# A nanobody against a DUF1330 protein: recognition across helix, loop and strand

The target, a DUF1330 domain-containing protein from Sphingobium, poses a mixed chemical problem. Its site sets prolines, alanines and aromatic rings among acidic side chains and backbone polar groups. A binder has to cover the nonpolar surface without leaving the polar groups stranded.

Target sequence: MPMPTTMVVHMRIHDSGWLREYSEAVPPLLAEYGAYSFSAGKQVHRLEGTAPPPDRIAVIEFPSREAVEAFMADERYQKYKHMREAGSSSQIFIYPNAVPARGFA

Starting nanobody sequence: QVQLVESGGGLVQAGGSLKVSCAASGRTSSIIYMAWFRQAPGKEREFVSGIGKKGFAFYADSVKGRFTISRDNTKNTVSLQMDSLKPEDTAVYYCAAVTSASVNYRGPSSYDYWGQGTQVTVSS

Predicted complex (target, then binder):
Amino acid sequence: MPMPTTMVVHMRIHDSGWLREYSEAVPPLLAEYGAYSFSAGKQVHRLEGTAPPPDRIAVIEFPSREAVEAFMADERYQKYKHMREAGSSSQIFIYPNAVPARGFA
Amino acid sequence: QVQLVESGGGLVQAGGSLKVSCAASGRTSSIIYMAWFRQAPGKEREFVSGIGKKGFAFYADSVKGRFTISRDNTKNTVSLQMDSLKPEDTAVYYCAAVTSASVNYRGPSSYDYWGQGTQVTVSS
Repeated sequence: MPMPTTMVVHMRIHDSGWLREYSEAVPPLLAEYGAYSFSAGKQVHRLEGTAPPPDRIAVIEFPSREAVEAFMADERYQKYKHMREAGSSSQIFIYPNAVPARGFA
Repeated sequence: QVQLVESGGGLVQAGGSLKVSCAASGRTSSIIYMAWFRQAPGKEREFVSGIGKKGFAFYADSVKGRFTISRDNTKNTVSLQMDSLKPEDTAVYYCAAVTSASVNYRGPSSYDYWGQGTQVTVSS
């Protein structure tokens, strides 16, 4: 049984001109892979530590690591991946859910 | 629009197997995600399993390892193979579909289209 996999995105935005097109096109692609967004935060505050906070944090659940890999490799996503790479500095982390995540309402 | 029709429900002994199917018709190319929900007497409708267009699936904890969802995009069908059935699996099973992007596919309010349901009864 594949384990659900959480993706966490830390994004620092350099240019906002790509965001509308990205936000319209990417969610339907994610949905095809069964991905489910838990949250997206735009007012990120540092509570502890020395690293500056990202501008945005997104948390997305995928059915499996294989689903993450397939989504990231999808030819239709590559245009939007390049938009994100050109318009932001992003760190993307994934980890398997050892305990099944509870969905948000 | 989209119409969903379930089939394959019935009576089965505990430990047995059953397969339910859902046939979609209408504007089926617009379907992004399909799911099975179930509702037992006196309980809320609950998510069982869902599958995206690319074949990747989620399962509720209570059915992991026993149920398998599959999707045939050419026949516009979704099936749920239910093995090692238990009396607590007794419920009306509903097929549901999403045609627009949504952030919570486990919640019934995210689904645009629903079938009429098919009864699954597991005897002890």

All structures and binding changes here are computed by a model, and none is measured in the laboratory. Residues are numbered sequentially along each chain, not by an antibody scheme. Every mutation is in the nanobody, and each variant is compared with the reference, the best design up to that point.

## CDR2 and the neighbouring loops

The first variant changes phenylalanine 56 to lysine and phenylalanine 58 to leucine. In the starting design, Phe56 lies against the target's Tyr33, Pro63, Glu66, Ala67 and Ala70, while Phe58 covers its Pro4, Glu61, Phe62 and Pro63. Predicted binding is greatly reduced, and no reliable pose emerges. Losing both rings probably undoes the packing around target Pro63.

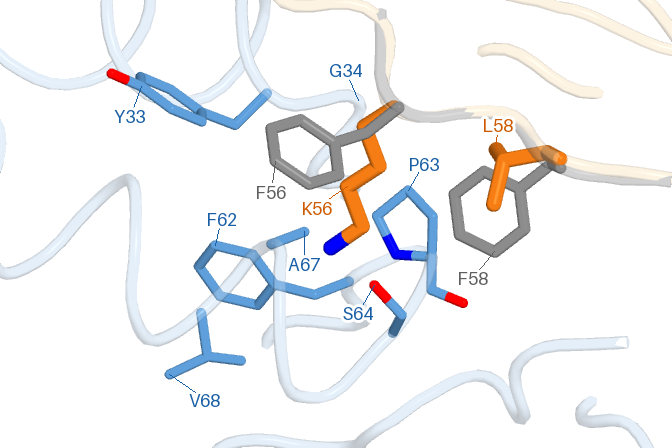
Lysine 56 and leucine 58, laid onto the earlier pose near target Tyr33, Phe62 and Pro63, with old side chains gray, new ones orange and target residues blue. In every panel, a dashed line is a polar contact in that particular model; only those that persist from model to model count as bonds in the text.

Isoleucine 32 to arginine replaces a side chain resting on target Ala31 and Glu32, and alanine 57 to isoleucine enlarges one that grazes Pro63. The variant scores below the reference, with an uncertain pose. Any attraction between arginine and the target's glutamate apparently fails to make up for the disturbance.

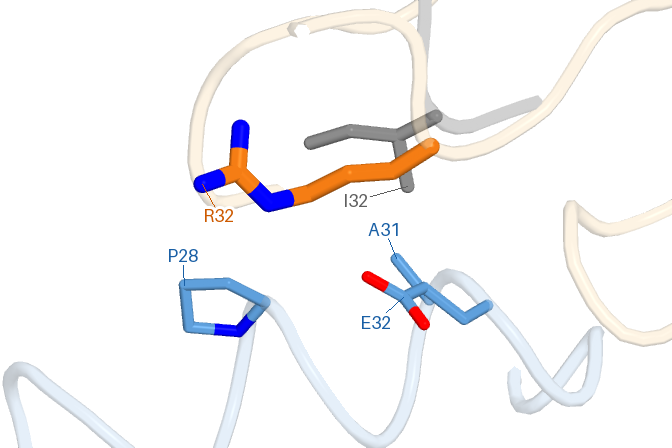
Isoleucine 32 to arginine, beside target Pro28, Ala31 and Glu32.

Next come glycine 52 to serine and alanine 101 to aspartate. The glycine skims target Ala31, Glu32 and Gly34, and the alanine sits on Pro27 and Pro28. This variant is less likely to bind, by the model, which cannot place it securely. A carboxylate against proline rings would shed water without gaining a partner, a plausible cause.

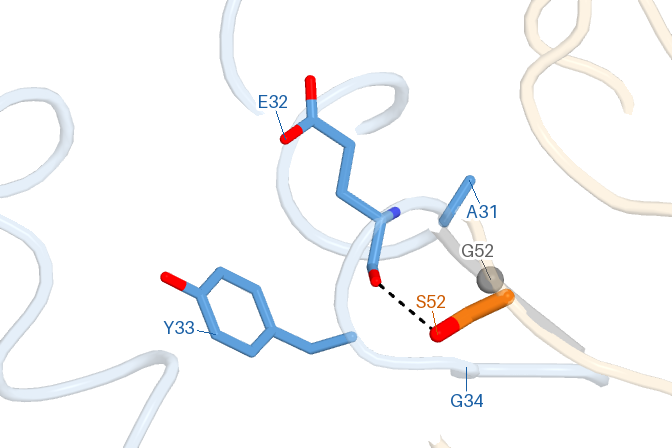
Glycine 52 to serine, near target Ala31, Glu32, Tyr33 and Gly34.

Isoleucine 32 to leucine, at target Ala31 and Glu32, is paired with phenylalanine 56 to leucine, in the patch between target Tyr33 and Ala70. The pair is predicted to diminish binding sharply and yields no dependable pose. Both positions stay hydrophobic, so shape seems to matter as well.

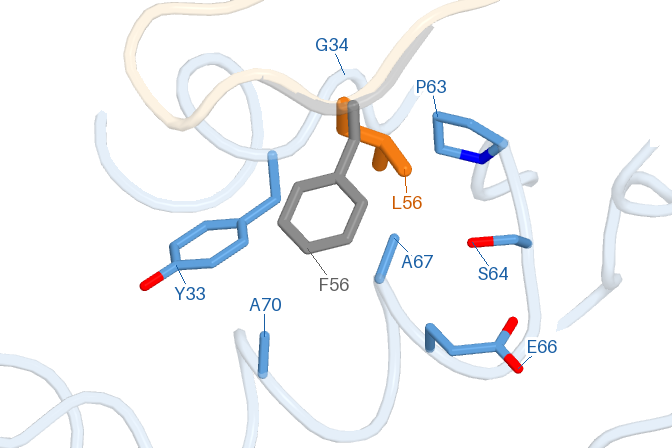
Phenylalanine 56 to leucine, laid onto the earlier pose near target Tyr33, Pro63 and Ala67.

## CDR3 and the target's strands

Alanine 57 to methionine lengthens the residue just touching target Pro63, and valine 103 to asparagine makes a contact with Ser37 polar. The variant falls far behind in the prediction, and its placement is unresolved. Crowding at 57 or lost nonpolar contact at 103 could be responsible.

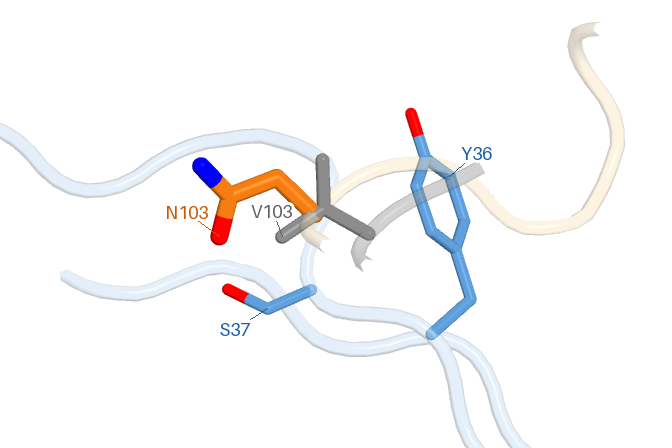
Valine 103 to asparagine, beside target Tyr36 and Ser37.

Serine 100 to arginine and serine 102 to asparagine alter residues with no consistent hold on the target. Predicted binding is improved, and both mutations enter the reference. Arg100 still finds no steady partner, but Asn102 forms a hydrogen bond to the backbone of target Ser37. The longer amide plausibly reaches where serine cannot, though arginine may also contribute.

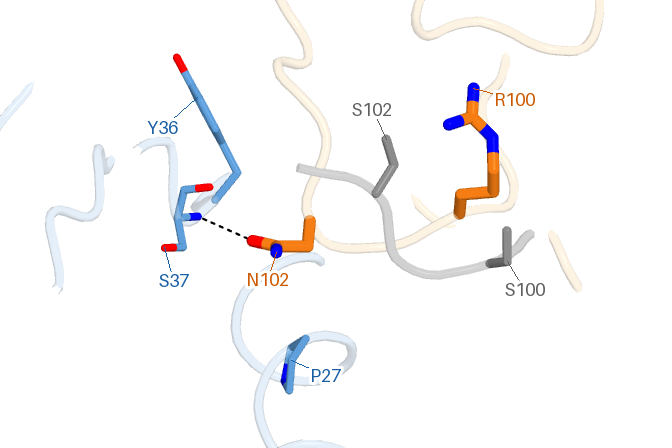
Serine 102 to asparagine and serine 100 to arginine, with target Pro27, Tyr36 and Ser37.

In CDR2, lysine 53 to arginine accompanies phenylalanine 58 to tyrosine. The lysine packs on target Glu32 and shares a backbone hydrogen bond with it, while the ring spans Pro4 and Glu61 through Pro63. Predicted binding is essentially unchanged, so neither is kept. Arg53 preserves the backbone bond, which needs no particular side chain. Tyr58 contacts only Pro4 and Pro63, with no hydrogen bond to the target.

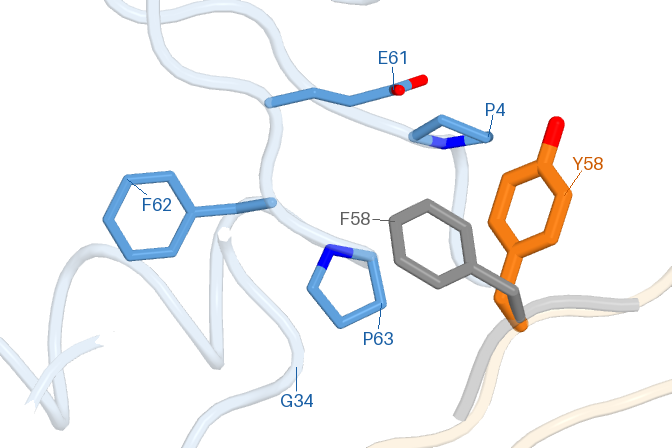
Phenylalanine 58 to tyrosine, near target Pro4, Glu61, Phe62 and Pro63.

## CDR1 and the helix face

Isoleucine 32 to tyrosine and tyrosine 33 to isoleucine exchange neighbours that rest on target Ala31 and Gly34, respectively. The variant comes out ahead in the prediction and becomes the reference. Tyr32 reaches target Pro28 as well as Ala31, while Ile33 only brushes the surface. The nanobody's Asn102 and Tyr105 gain packing on Pro27 and Ala35, although its Phe58 leaves Pro4, Glu61 and Phe62. A broad ring may suit this proline and alanine surface, but the mutations cannot be credited separately.

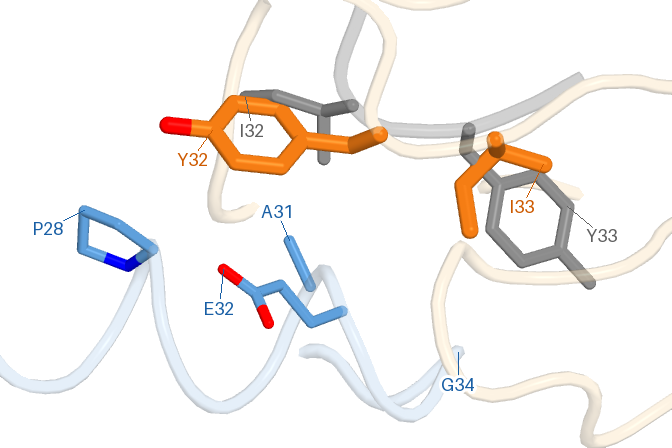
Isoleucine 32 to tyrosine and tyrosine 33 to isoleucine, against target Pro28, Ala31 and Gly34.

Phenylalanine 56 to leucine returns to the patch around target Pro63, now with valine 103 to arginine, where the valine lightly meets Tyr36. The variant scores far below the reference. The nanobody shifts, carrying Leu56 to target Pro28 and Leu29 and leaving Arg103 at the fringe of Phe38. Hydrogen bonds from its Asn102 and Asn104 to the target's strand disappear. Phe56 may therefore help hold the whole binder in register.

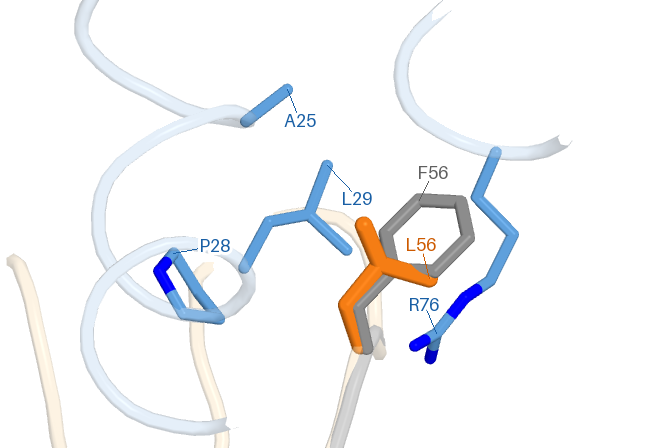
Phenylalanine 56 to leucine, with the old binder laid onto the new pose near target Pro28 and Leu29.

Lysine 53 to arginine, at target Glu32, is combined with alanine 101 to proline, on Pro27 and Pro28. The variant scores level with the reference and is set aside. Arg53 keeps the backbone bond but loses its packing. Pro101 covers the same prolines, suggesting that another compact nonpolar residue serves equally well.

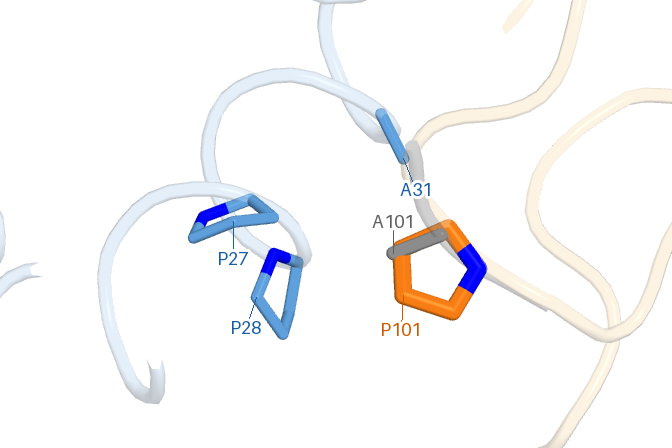
Alanine 101 to proline, beside target Pro27, Pro28 and Ala31.

Tyrosine 32 to leucine removes the ring from target Pro28 and Ala31, and alanine 57 to tryptophan adds bulk at the edge of Pro63. This variant is much less likely to bind, by the model. Leu32 retains only Ala31, and Trp57 meets target Pro2. The nanobody also loses packing between Phe56 and Pro63, Asn102 and Pro27, and Tyr105 and Gly34. The tryptophan may pry the interface apart while leucine covers less of the helix.

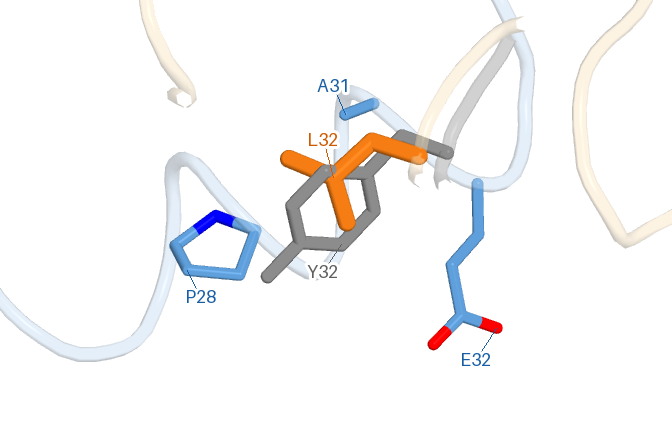
Tyrosine 32 to leucine, facing target Pro28, Ala31 and Glu32.

## The surface around target Gly34 and Tyr36

Lysine 53 to arginine, again at target Glu32, joins tyrosine 105 to methionine. That tyrosine covers target Ala31 and Gly34 through Tyr36, and hydrogen bonds to the Ala35 backbone. Predicted binding stays about the same, and the reference stands. Arg53 adds a salt bridge to Glu32, Met105 packs and pairs backbones with Tyr36, and Phe58 gains Gly34 and Tyr36. Asn102, however, loses Pro27 and its bond to Ser37. Gains and losses seem to cancel.

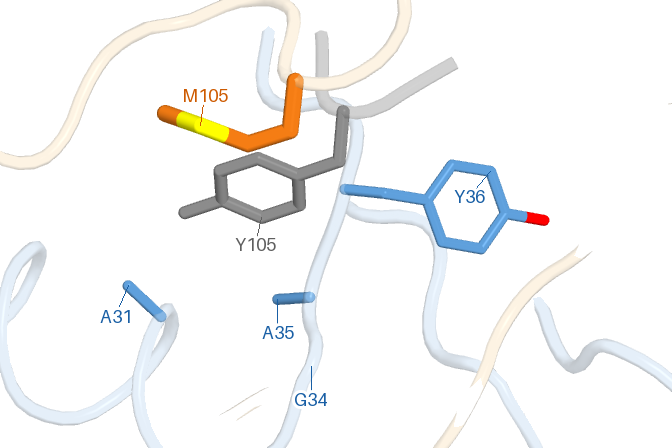
Tyrosine 105 to methionine, near target Ala31, Gly34, Ala35 and Tyr36.

Phenylalanine 56 to methionine puts a flexible chain in the patch around target Pro63, and arginine 106 to glutamate reverses a charge that now just reaches Pro4. Predicted binding drops steeply, with no trustworthy pose. Methionine lacks the ring's flat face, and glutamate may repel target Glu61, the arginine's partner in the starting design.

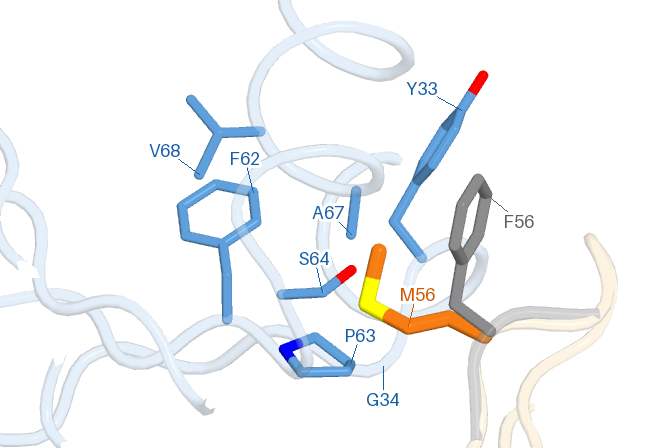
Phenylalanine 56 to methionine, laid onto the earlier pose near target Tyr33, Pro63 and Ala67.

Phenylalanine 58 to tyrosine, at a ring now packed only on target Pro63, comes with tyrosine 105 to proline, which removes the ring from Ala31 and Gly34 through Tyr36. Together they are predicted to boost binding, and both are carried forward. Tyr58 spreads over target Pro4, Gly34 and Glu61 through Pro63, hydrogen bonding to the backbones of Gly34 and Glu61. Pro105 rests on Tyr36, and Arg106 regains its salt bridge to Glu61, although some CDR3 packing on Pro27 and Pro28 is lost. Since Tyr58 brought no gain earlier, the smaller residue at 105 may make room for it, though CDR1 has also changed since then.

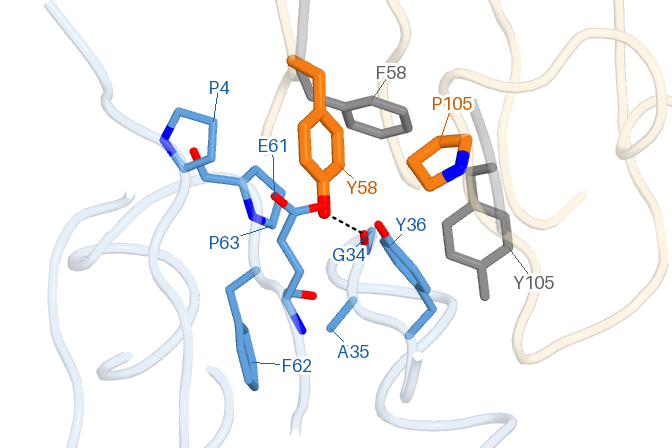
Phenylalanine 58 to tyrosine and tyrosine 105 to proline, around target Gly34, Tyr36, Glu61 and Pro63.

Glycine 52 to serine and valine 103 to proline modify glancing contacts, the first with target Glu32 and Gly34, the second with Tyr36. The prediction hardly moves, and neither is retained. Ser52 bonds to the Glu32 backbone and packs on target Tyr33, while Pro103 stays peripheral. Serine's tolerance here hints that Asp101 was the earlier liability.

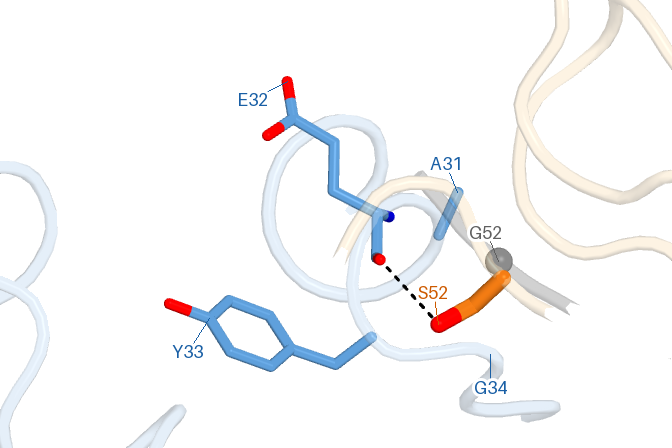
Glycine 52 to serine, against target Glu32, Tyr33 and Gly34.

Tyrosine 32 to histidine shrinks the ring on target Pro28, Ala31 and Glu32, and tyrosine 58 to phenylalanine strips the hydroxyl from the residue bonded to Gly34 and Glu61. Predicted binding is reduced. His32 loses Glu32, Phe58 keeps only Pro63, and the Arg106 salt bridge disappears, despite some packing regained in CDR1 and CDR3. The hydroxyl probably seats the ring, though histidine may share the blame.

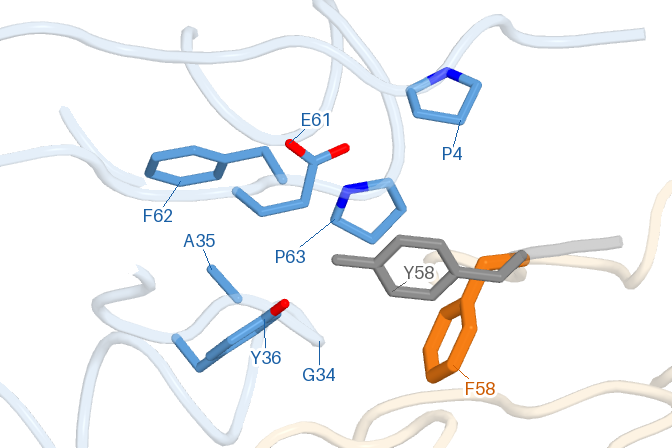
Tyrosine 58 to phenylalanine, near target Gly34, Glu61, Phe62 and Pro63.

Tyrosine 32 to lysine alters the same helix contact, while asparagine 102 to serine shortens the residue bonded to target Ser37. The variant comes out behind in the prediction. Lys32 reaches Pro28 and Ala31 but forms no salt bridge with Glu32. Ser102 merely skirts Pro27 and Tyr36, apparently too short to keep the hydrogen bond.

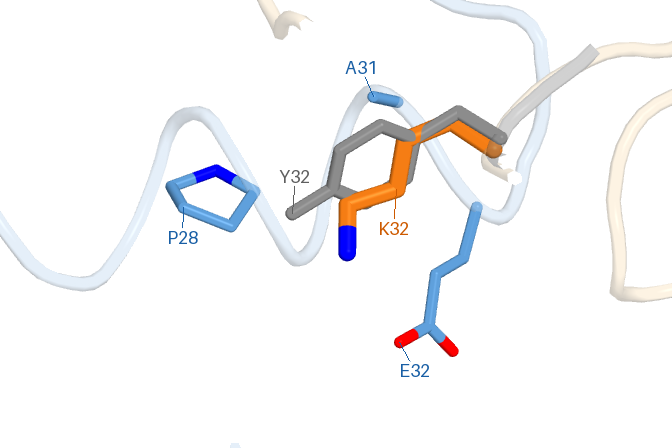
Tyrosine 32 to lysine, beside target Pro28, Ala31 and Glu32.

## What the site asks of a binder

The best design carries Tyr32, Ile33, Tyr58, Arg100, Asn102 and Pro105. It scores far above the starting nanobody, and its interface is predicted with confidence.

Final nanobody sequence: QVQLVESGGGLVQAGGSLKVSCAASGRTSSIYIMAWFRQAPGKEREFVSGIGKKGFAYYADSVKGRFTISRDNTKNTVSLQMDSLKPEDTAVYYCAAVTRANVNPRGPSSYDYWGQGTQVTVSS

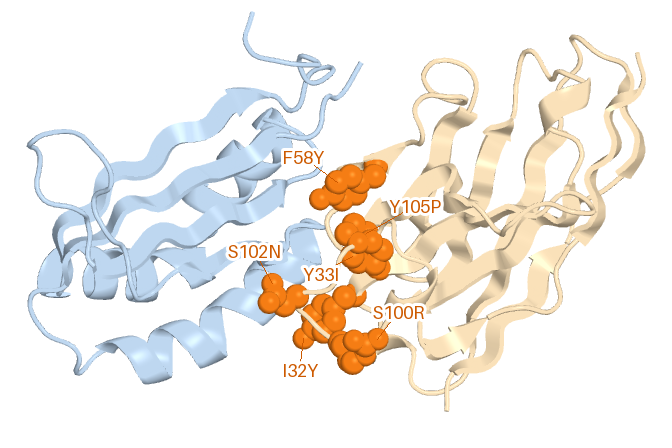
The final complex, with the target pale blue, the nanobody pale orange and side chains that differ from the start as orange spheres.

The predictions favor aromatic rings on the target's proline-bearing surfaces: tyrosine at nanobody position 32 over Pro28 and Ala31, and phenylalanine at 56 between Tyr33, Pro63 and the adjoining helix. They also favor polar groups that reach the target's backbone: Asn102 for Ser37, and Tyr58, accompanied by a compact Pro105, for Gly34 and Glu61. The nanobody's Lys53 and Lys54 hold target Glu32 through their backbones, and its Arg106 complements Glu61. Position 101 appears to suit a small nonpolar residue.

The predictions disfavor replacing the rings at 32 and 56, enlarging Ala57, placing asparagine or arginine at 103, and introducing acids at 101 or 106. Because every mutation comes in a pair, each of these preferences is an inference, firmest where it recurs with different partners, as it does for Phe56.